# Recognition of a type I restriction enzyme domain by a minibinder

The target is a bacterial protein containing a type I restriction enzyme R protein N-terminal domain. Every structure and binding effect described here is a computational prediction, not a measurement.

Target: MTGQADIAAYDNEGKLALVVEVKNKVGTDSEWAARMRRNILTHGLLPSVRFFLLALPDRFYLWKDKLLQHIEKPSYEINPAPFLKSYLEKVSVNPENLSNEGFQLLIISWLKLLQTRELPETLRQDSEWLVGSGLFDVIRNGRIISPAIL

Starting binder: DIILSPADWKNLNASEIKVAIQWLLFDNDDPPPARNPGALTDYRKLFNQMKKYVKKNPKISTADKALMLAILEEWFEVVEEQAAKAEKKKAAA

Folding the sequences together gives this model.
Amino acid sequence: MTGQADIAAYDNEGKLALVVEVKNKVGTDSEWAARMRRNILTHGLLPSVRFFLLALPDRFYLWKDKLLQHIEKPSYEINPAPFLKSYLEKVSVNPENLSNEGFQLLIISWLKLLQTRELPETLRQDSEWLVGSGLFDVIRNGRIISPAIL
Amino acid sequence: DIILSPADWKNLNASEIKVAIQWLLFDNDDPPPARNPGALTDYRKLFNQMKKYVKKNPKISTADKALMLAILEEWFEVVEEQAAKAEKKKAAA
Repeated sequence: MTGQADIAAYDNEGKLALVVEVKNKVGTDSEWAARMRRNILTHGLLPSVRFFLLALPDRFYLWKDKLLQHIEKPSYEINPAPFLKSYLEKVSVNPENLSNEGFQLLIISWLKLLQTRELPETLRQDSEWLVGSGLFDVIRNGRIISPAIL
Repeated sequence: DIILSPADWKNLNASEIKVAIQWLLFDNDDPPPARNPGALTDYRKLFNQMKKYVKKNPKISTADKALMLAILEEWFEVVEEQAAKAEKKKAAA
């Protein structure tokens, strides 16, 4: 069985650098997220990557340079609302009410916008998880694939 | 690997519309208005038809429709920006 990810990004050298998994679950915490990541990587036959992002309607969890076979706490826990603001402000849509497909499309669209538009200054200043970690450069200079066969 | 015509969108389910929108998003590296700003008017008509068919599609939830329409609007703005850059590049040459 080949491994599949909801979204992957390859860096400018063609190396897999980011896996994004999208789940339609709210009210989680970092311990749940650590177990979920281990389960996804183990049962999904996914490779180890520099960045693993678990995207939920109310929370992003990001692992940078973490071990594949262990339950690892996230490197960052993020409130995604400010980063998805451009879509949420145009419509009265609670991301929790989106279908799995709708929420995946929101994340894909957001990642694509990171490749094509400048990050607002207010977000750039407060974005260690995205800019300081090096994730933004991977996304911006890379190639996004969804779904990804790994 | 090609985007379906807008008329085909009225019969698509949510997964199929998601795929169609993804193809549209990934075509932004070389959309017609980025190569030829004069194509912008026809491209706008295409986007308006896509939005119309998303609105009328009974297989898509209200929340998903609102999001899909917002993504289409935002992406057309990106295309407008690309067309404007191409116009400036031609004027500077």

The binder has 93 residues and meets the target mainly through helices 1 and 3. Binder Ile21, Leu67, Met68 and Ile71 cover a nonpolar patch around target Leu105 and Leu106. At one end of helix 3, binder Asp64 hydrogen-bonds to target Ser99; toward the other, glutamates pair with target Lys90 and Arg117. Each design below mutates the incumbent, the best design so far.

## 1. S15F/D64F/E77W

Binder Ser15 grazes target Glu101, Asp64 bonds to the backbone and side chain of target Ser99, and Glu77 forms salt bridges with target Lys90 and Arg117. The mutant is predicted to be a far weaker hit than the incumbent. Phe15 meets target Glu101 and Phe64 target Gly102, while Trp77 finds no partner. The rings probably cannot repay the lost polar bonds.

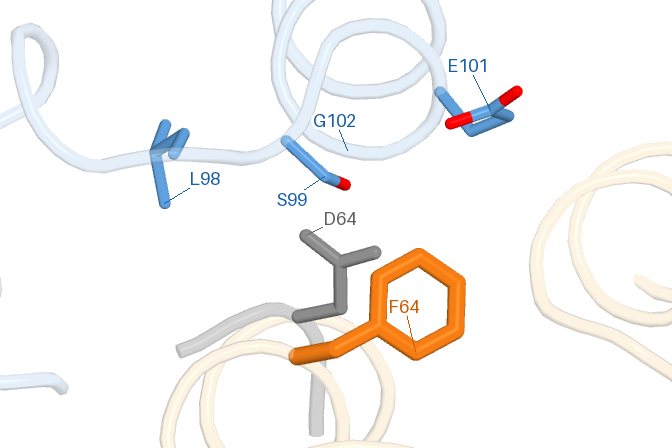
Binder D64F near target Ser99 and Gly102, with the old side chain gray, the new one orange and target residues blue. In every panel, a dashed line is a polar contact in that particular model; some don't hold up in repeat predictions, and the text doesn't count them.

## 2. A14Y/L25Q/D64N

Binder Ala14 is free of the target, loop residue Leu25 rests against target Ser109, and Asp64 holds target Ser99. In our computational screen, these mutations are predicted to weaken binding greatly. Tyr14 reaches target Glu101 and Gln25 bonds to target Ser109 and Lys112, but Asn64 only brushes Ser99. A neutral amide may be a poor substitute for the carboxylate.

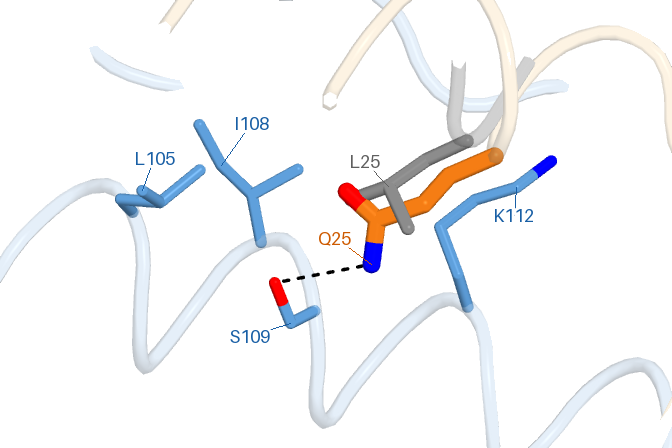
Binder L25Q beside target Ser109 and Lys112.

## 3. A66G/E74D/E81D

Binder Ala66 touches target Val91. Glu74 lies against target Tyr87 and Leu113 and pairs with Lys90 and Arg117, the latter shared with binder Glu81. When all three are shortened, the predicted complex is weaker. Gly66 nearly loses Val91, Asp74 keeps only Lys90, and Asp81 disengages, suggesting insufficient reach.

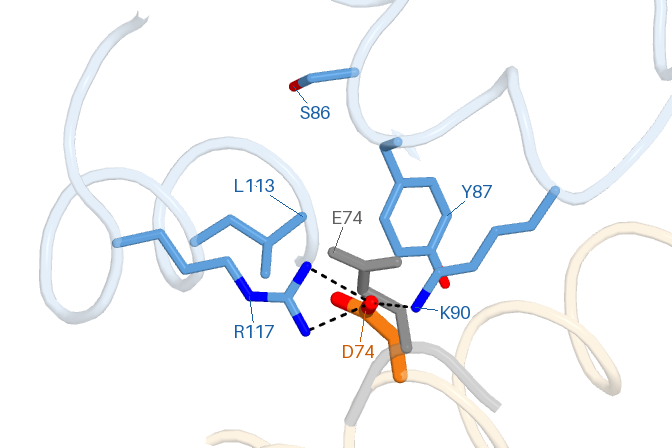
Binder E74D among target Tyr87, Lys90, Leu113 and Arg117.

## 4. F26D/D64R/E81A

Binder Phe26 nestles against target Ile108, Lys112 and Ile144, Asp64 bonds to target Ser99, and Glu81 pairs with target Arg117. In this variant, predicted recognition is far poorer than in the incumbent. No reliable binding arrangement emerges, so new contacts cannot be described. Disturbing three separate attachments may be too much.

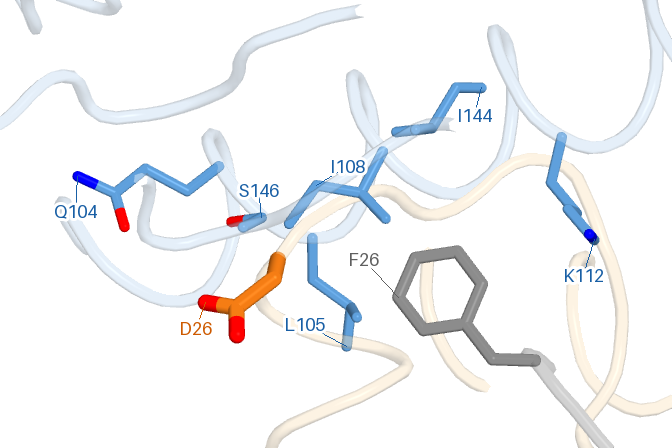
Binder F26D, laid onto the incumbent's pose, near target Ile108, Lys112 and Ile144.

## 5. D29E/E73D/E74R

Binder Asp29 and Glu73 skim target Lys112 and Lys90 respectively, while Glu74 pairs with target Lys90 and Arg117. The mutant is predicted to be a comparable hit to the incumbent, which stays. Glu29 and Asp73 make no lasting contact. Arg74 sits near the like charge of target Arg117, but touches Leu113 and bonds to the backbone of Tyr87. Position 74 apparently does not need an acid.

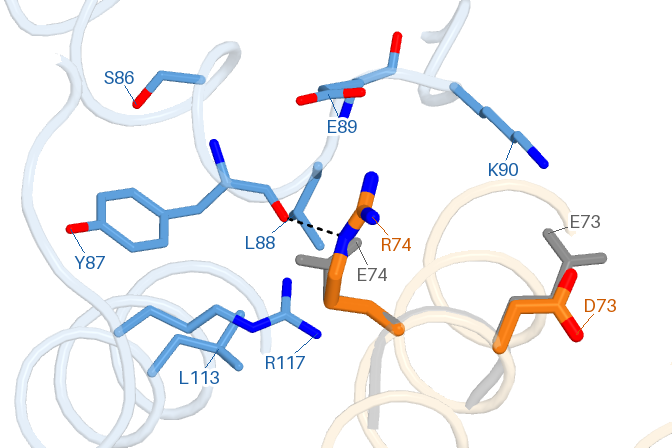
Binder E74R/E73D near target Tyr87, Lys90 and Arg117.

## 6. L25Q/E74L/E77L

Binder Leu25 touches target Ser109, and Glu74 and Glu77 both pair with target Lys90 and Arg117. These mutations are predicted to leave binding about unchanged, and the incumbent stays. Leu74 rests against target Tyr87 and Leu113, Leu77 grazes Arg117, and Gln25 again bonds to Ser109 and Lys112. These contacts may offset the lost salt bridges. Tolerance of Gln25 here also points toward D64N or A14Y as the liability in design 2.

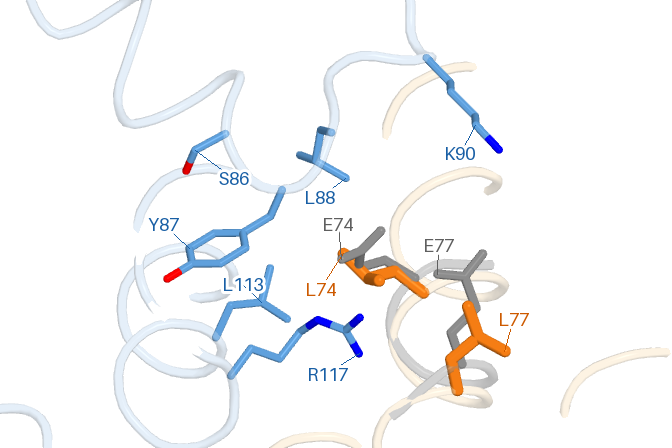
Binder E74L/E77L near target Tyr87, Lys90, Leu113 and Arg117.

## 7. L25V/A66K/E77K

Binder Leu25 contacts target Ser109, Ala66 target Val91, and Glu77 target Lys90 and Arg117. When these mutations are introduced, the modelled complex is about as tight, and the incumbent stays. Val25 disengages, Lys66 reaches target Val93, and Lys77 approaches the like-charged target Lys90. A new salt bridge from binder Asp29 to target Arg143 may compensate.

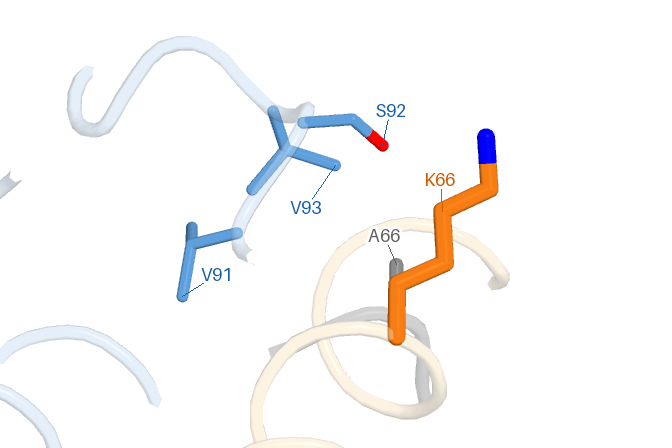
Binder A66K beside target Val91, Ser92 and Val93.

## 8. D29N/A63Y/E74L

Binder Asp29 skims target Lys112, Ala63 touches target Asn97, and Glu74 spans target Tyr87, Lys90, Leu113 and Arg117. Predicted recognition in this variant roughly equals that of the incumbent, which is retained. Asn29 is unengaged, Tyr63 keeps Asn97, and Leu74 keeps Tyr87. Again, the salt bridges at 74 seem dispensable.

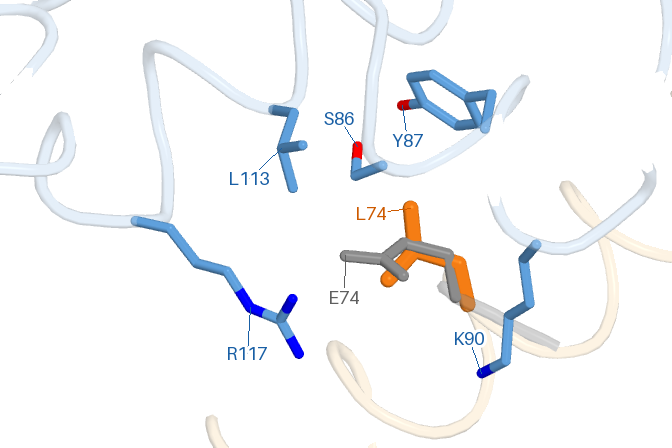
Binder E74L near target Tyr87, Lys90 and Leu113.

## 9. F26W/Q49I/E74I

Binder Phe26 lies against target Ile108, Lys112 and Ile144, Gln49 in helix 2 has no target partner, and Glu74 sits between target Tyr87, Leu113 and the basic pair. The mutant is predicted to be a stronger hit and becomes the incumbent. Ile74 contacts target Tyr87, Lys90 and Leu113, and binder Leu25 gains target Lys112. Trp26 only grazes Lys112, and Ile49 stays unengaged. Branched isoleucine may fit this largely nonpolar site well, though its contribution is not isolated.

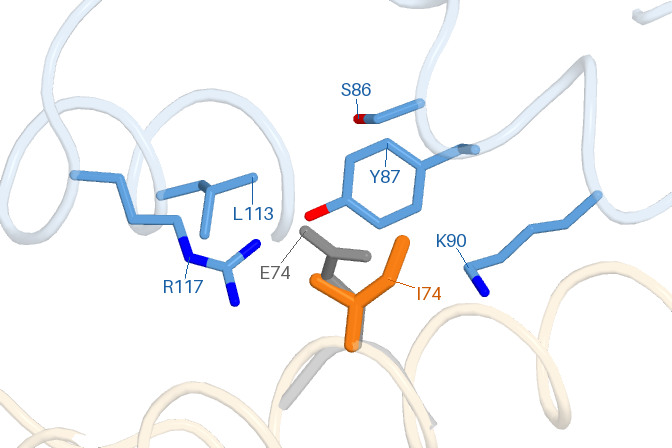
Binder E74I among target Tyr87, Lys90 and Leu113.

## 10. D29A/N48E/W75H

Binder Asp29 and Asn48 have no persistent target contacts, while Trp75 leans on target Lys112 and Leu113. Our screen predicts that these mutations strengthen binding, and all three are carried forward. His75 keeps both neighbors, settles against target Tyr87 and Ser109, and hydrogen-bonds to Tyr87 and the Ser109 backbone. Ala29 meets target Arg143, binder Trp26 and Gln82 gain target Thr116, and Glu48 remains unengaged. The compact imidazole, able to donate and accept hydrogen bonds, plausibly contributes.

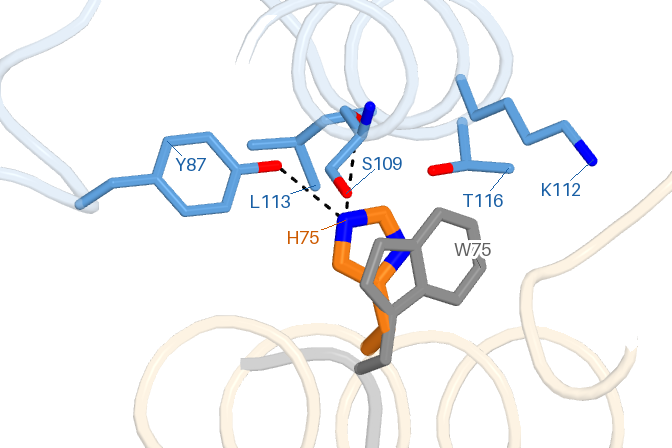
Binder W75H among target Tyr87, Ser109, Lys112 and Leu113.

## 11. K18R/V78Q/Q82E

Binder Lys18 lies along target Glu101, Gln104 and Leu105, while Val78 and Gln82 touch target Thr116. With these mutations, the predicted complex is weaker. Arg18 adds a salt bridge to Glu101 and Gln78 adds target Leu113, but Glu82 nearly releases Thr116. The binder loop also shifts, and its Asn28 loses a bond to the backbone of target Gly142. The losses may outweigh the additions.

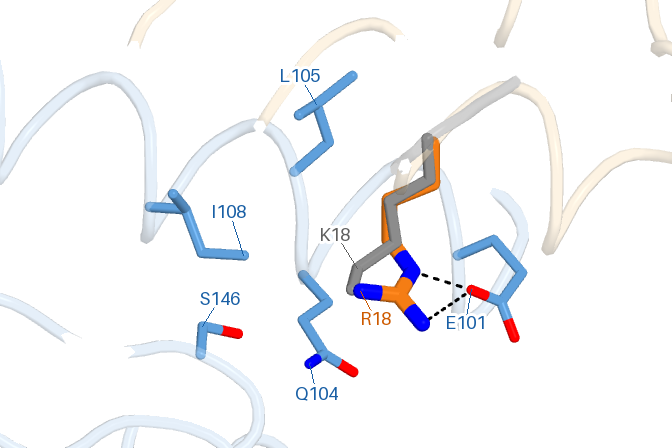
Binder K18R beside target Glu101, Gln104 and Leu105.

## 12. I74L/E77F/E81D

Binder Ile74 rests on target Tyr87 and Leu113, and Glu77 and Glu81 pair with target Arg117. In this variant, predicted recognition is poorer than in the incumbent. Leu74 keeps both partners, but Phe77 and Asp81 disengage. Since designs 6 and 7 tolerate replacing Glu77, losing Glu81, or both bridges together, is a likelier cause.

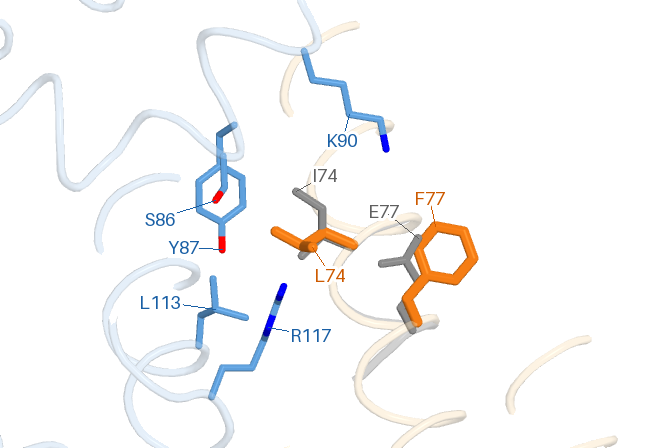
Binder I74L/E77F near target Tyr87, Leu113 and Arg117.

## 13. N28E/A66I/I74V

Binder Asn28 bonds to the backbone of target Gly142, Ala66 touches target Val91, and Ile74 contacts target Tyr87 and Leu113. The mutant is predicted to be a weaker hit than the incumbent. Ile66 adds target Val93 and Val74 keeps its partners, but Glu28 disengages and binder His75 loses Tyr87. Glutamate lacks asparagine's amide donor, and the smaller valine may support His75 less well.

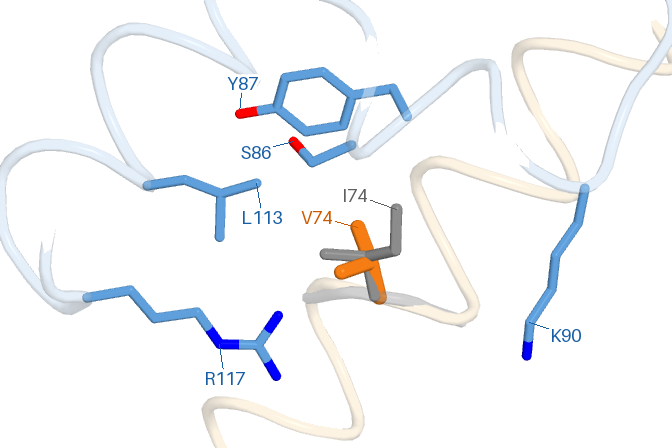
Binder I74V near target Tyr87 and Leu113.

## 14. W26N/L67A/H75N

Binder Trp26 touches target Thr116, Leu67 covers target Leu98, Gly102 and Leu106, and His75 bonds to target Tyr87 and Ser109. These mutations are predicted to weaken binding greatly. Asn26 just skims target Lys112, Ala67 retains only Leu98, and Asn75 has no lasting partner. The smaller side chains probably leave the interface underfilled.

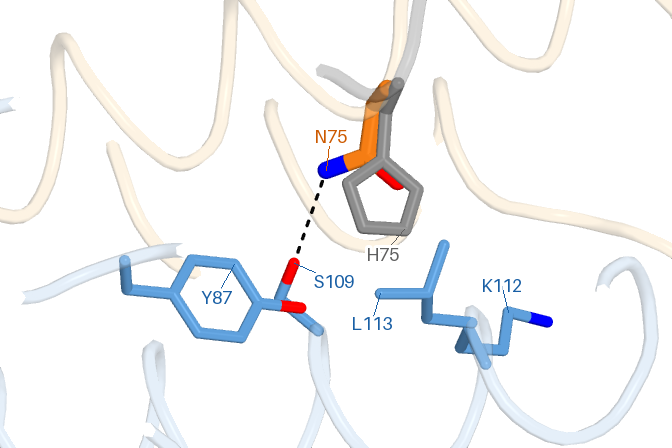
Binder H75N near target Tyr87, Ser109, Lys112 and Leu113.

## 15. S15L/D64G/E73D

Binder Ser15 grazes target Glu101, Asp64 bonds to target Ser99, and Glu73 now pairs with target Lys90. When these mutations are introduced, the modelled complex is weaker. Leu15 remains marginal, while Gly64 and Asp73 lose their partners. Every replacement of Asp64 accompanies a predicted loss, suggesting that its hydrogen bonds matter.

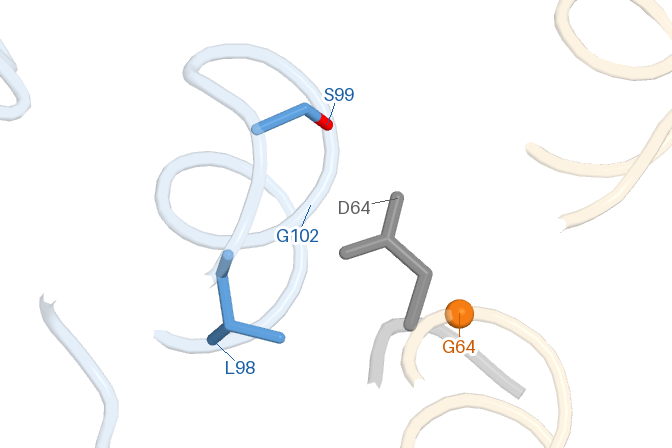
Binder D64G beside target Leu98, Ser99 and Gly102.

## 16. Q22L/L25V/L67P

Binder Gln22 touches target Ile108 and bonds to the backbone of Ser146. Leu25 meets target Ser109 and Lys112, and Leu67 covers target Leu98, Gly102 and Leu106. Predicted recognition in this variant is far poorer than in the incumbent. Leu22 trades its hydrogen bond for target Leu105, Val25 loses Ser109, and Pro67 loses Leu106. Proline, lacking a backbone NH, may also distort helix 3.

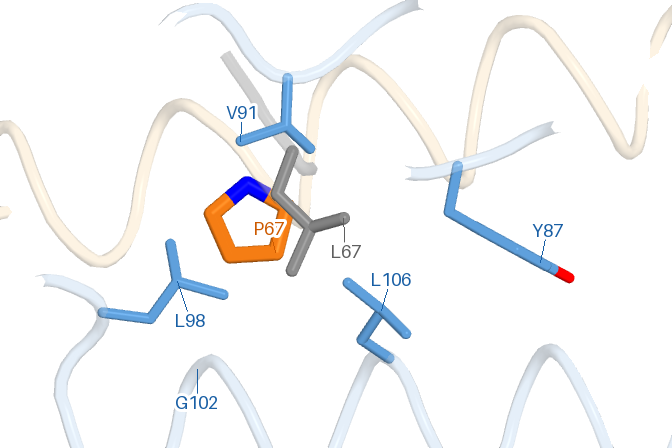
Binder L67P near target Leu98, Gly102 and Leu106.

## 17. A66I/I71M/H75E

Binder Ala66 touches target Val91, Ile71 lies against target Tyr87, Leu105 and Ser109, and His75 bonds to Tyr87 and Ser109. The mutant is predicted to be a far weaker hit than the incumbent. Ile66 and Glu75 make only glancing contacts, and Met71 exchanges Tyr87 and Leu105 for target Leu88. Flexible methionine and charged glutamate probably fit this central surface poorly.

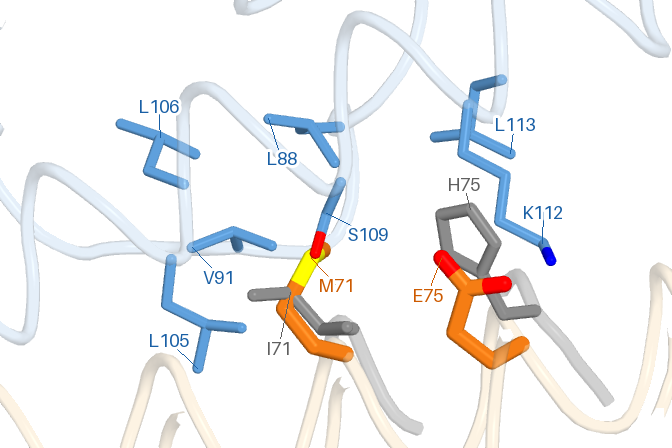
Binder I71M/H75E near target Leu88, Leu105, Ser109 and Lys112.

## The resulting design and what the target favors

Design 10 is the best overall, with a confidently modelled interface and stronger predicted binding than the start. It carries F26W/D29A/N48E/Q49I/E74I/W75H.

Final binder: DIILSPADWKNLNASEIKVAIQWLLWDNADPPPARNPGALTDYRKLFEIMKKYVKKNPKISTADKALMLAILEIHFEVVEEQAAKAEKKKAAA

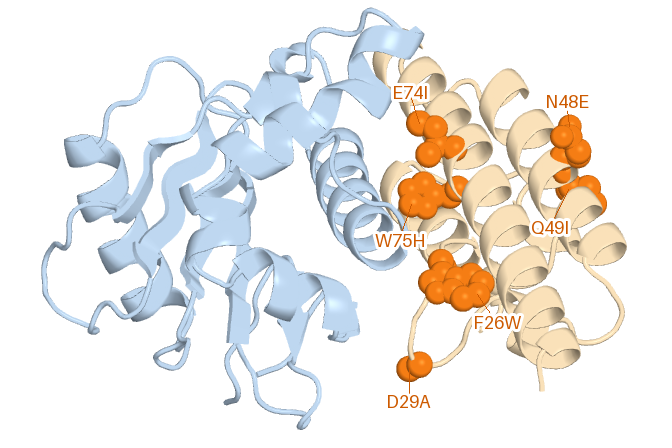
The final complex, with the target pale blue, the binder pale orange and side chains that differ from the start as orange spheres.

Because mutations come in groups, each positional preference is an inference. The predictions favor a well-filled nonpolar center, with binder Leu67 and Ile71, flanked by Ile21 and Met68, covering the patch around target Leu105 and Leu106. Beside it they favor isoleucine at binder position 74, against target Tyr87 and Leu113, and histidine at 75, bonding to target Tyr87 and Ser109.

At the edges, they favor binder Asp64 for target Ser99, a full-length glutamate at 81 for target Arg117, and the amides of Gln22 and Asn28 for the target backbone at Ser146 and Gly142. Binder positions 25, 29, 63 and 77 appear more permissive. The predictions argue against replacing Asp64, shortening Glu81, putting alanine or proline at 67, using small polar residues at 26, and exchanging His75 for asparagine or glutamate.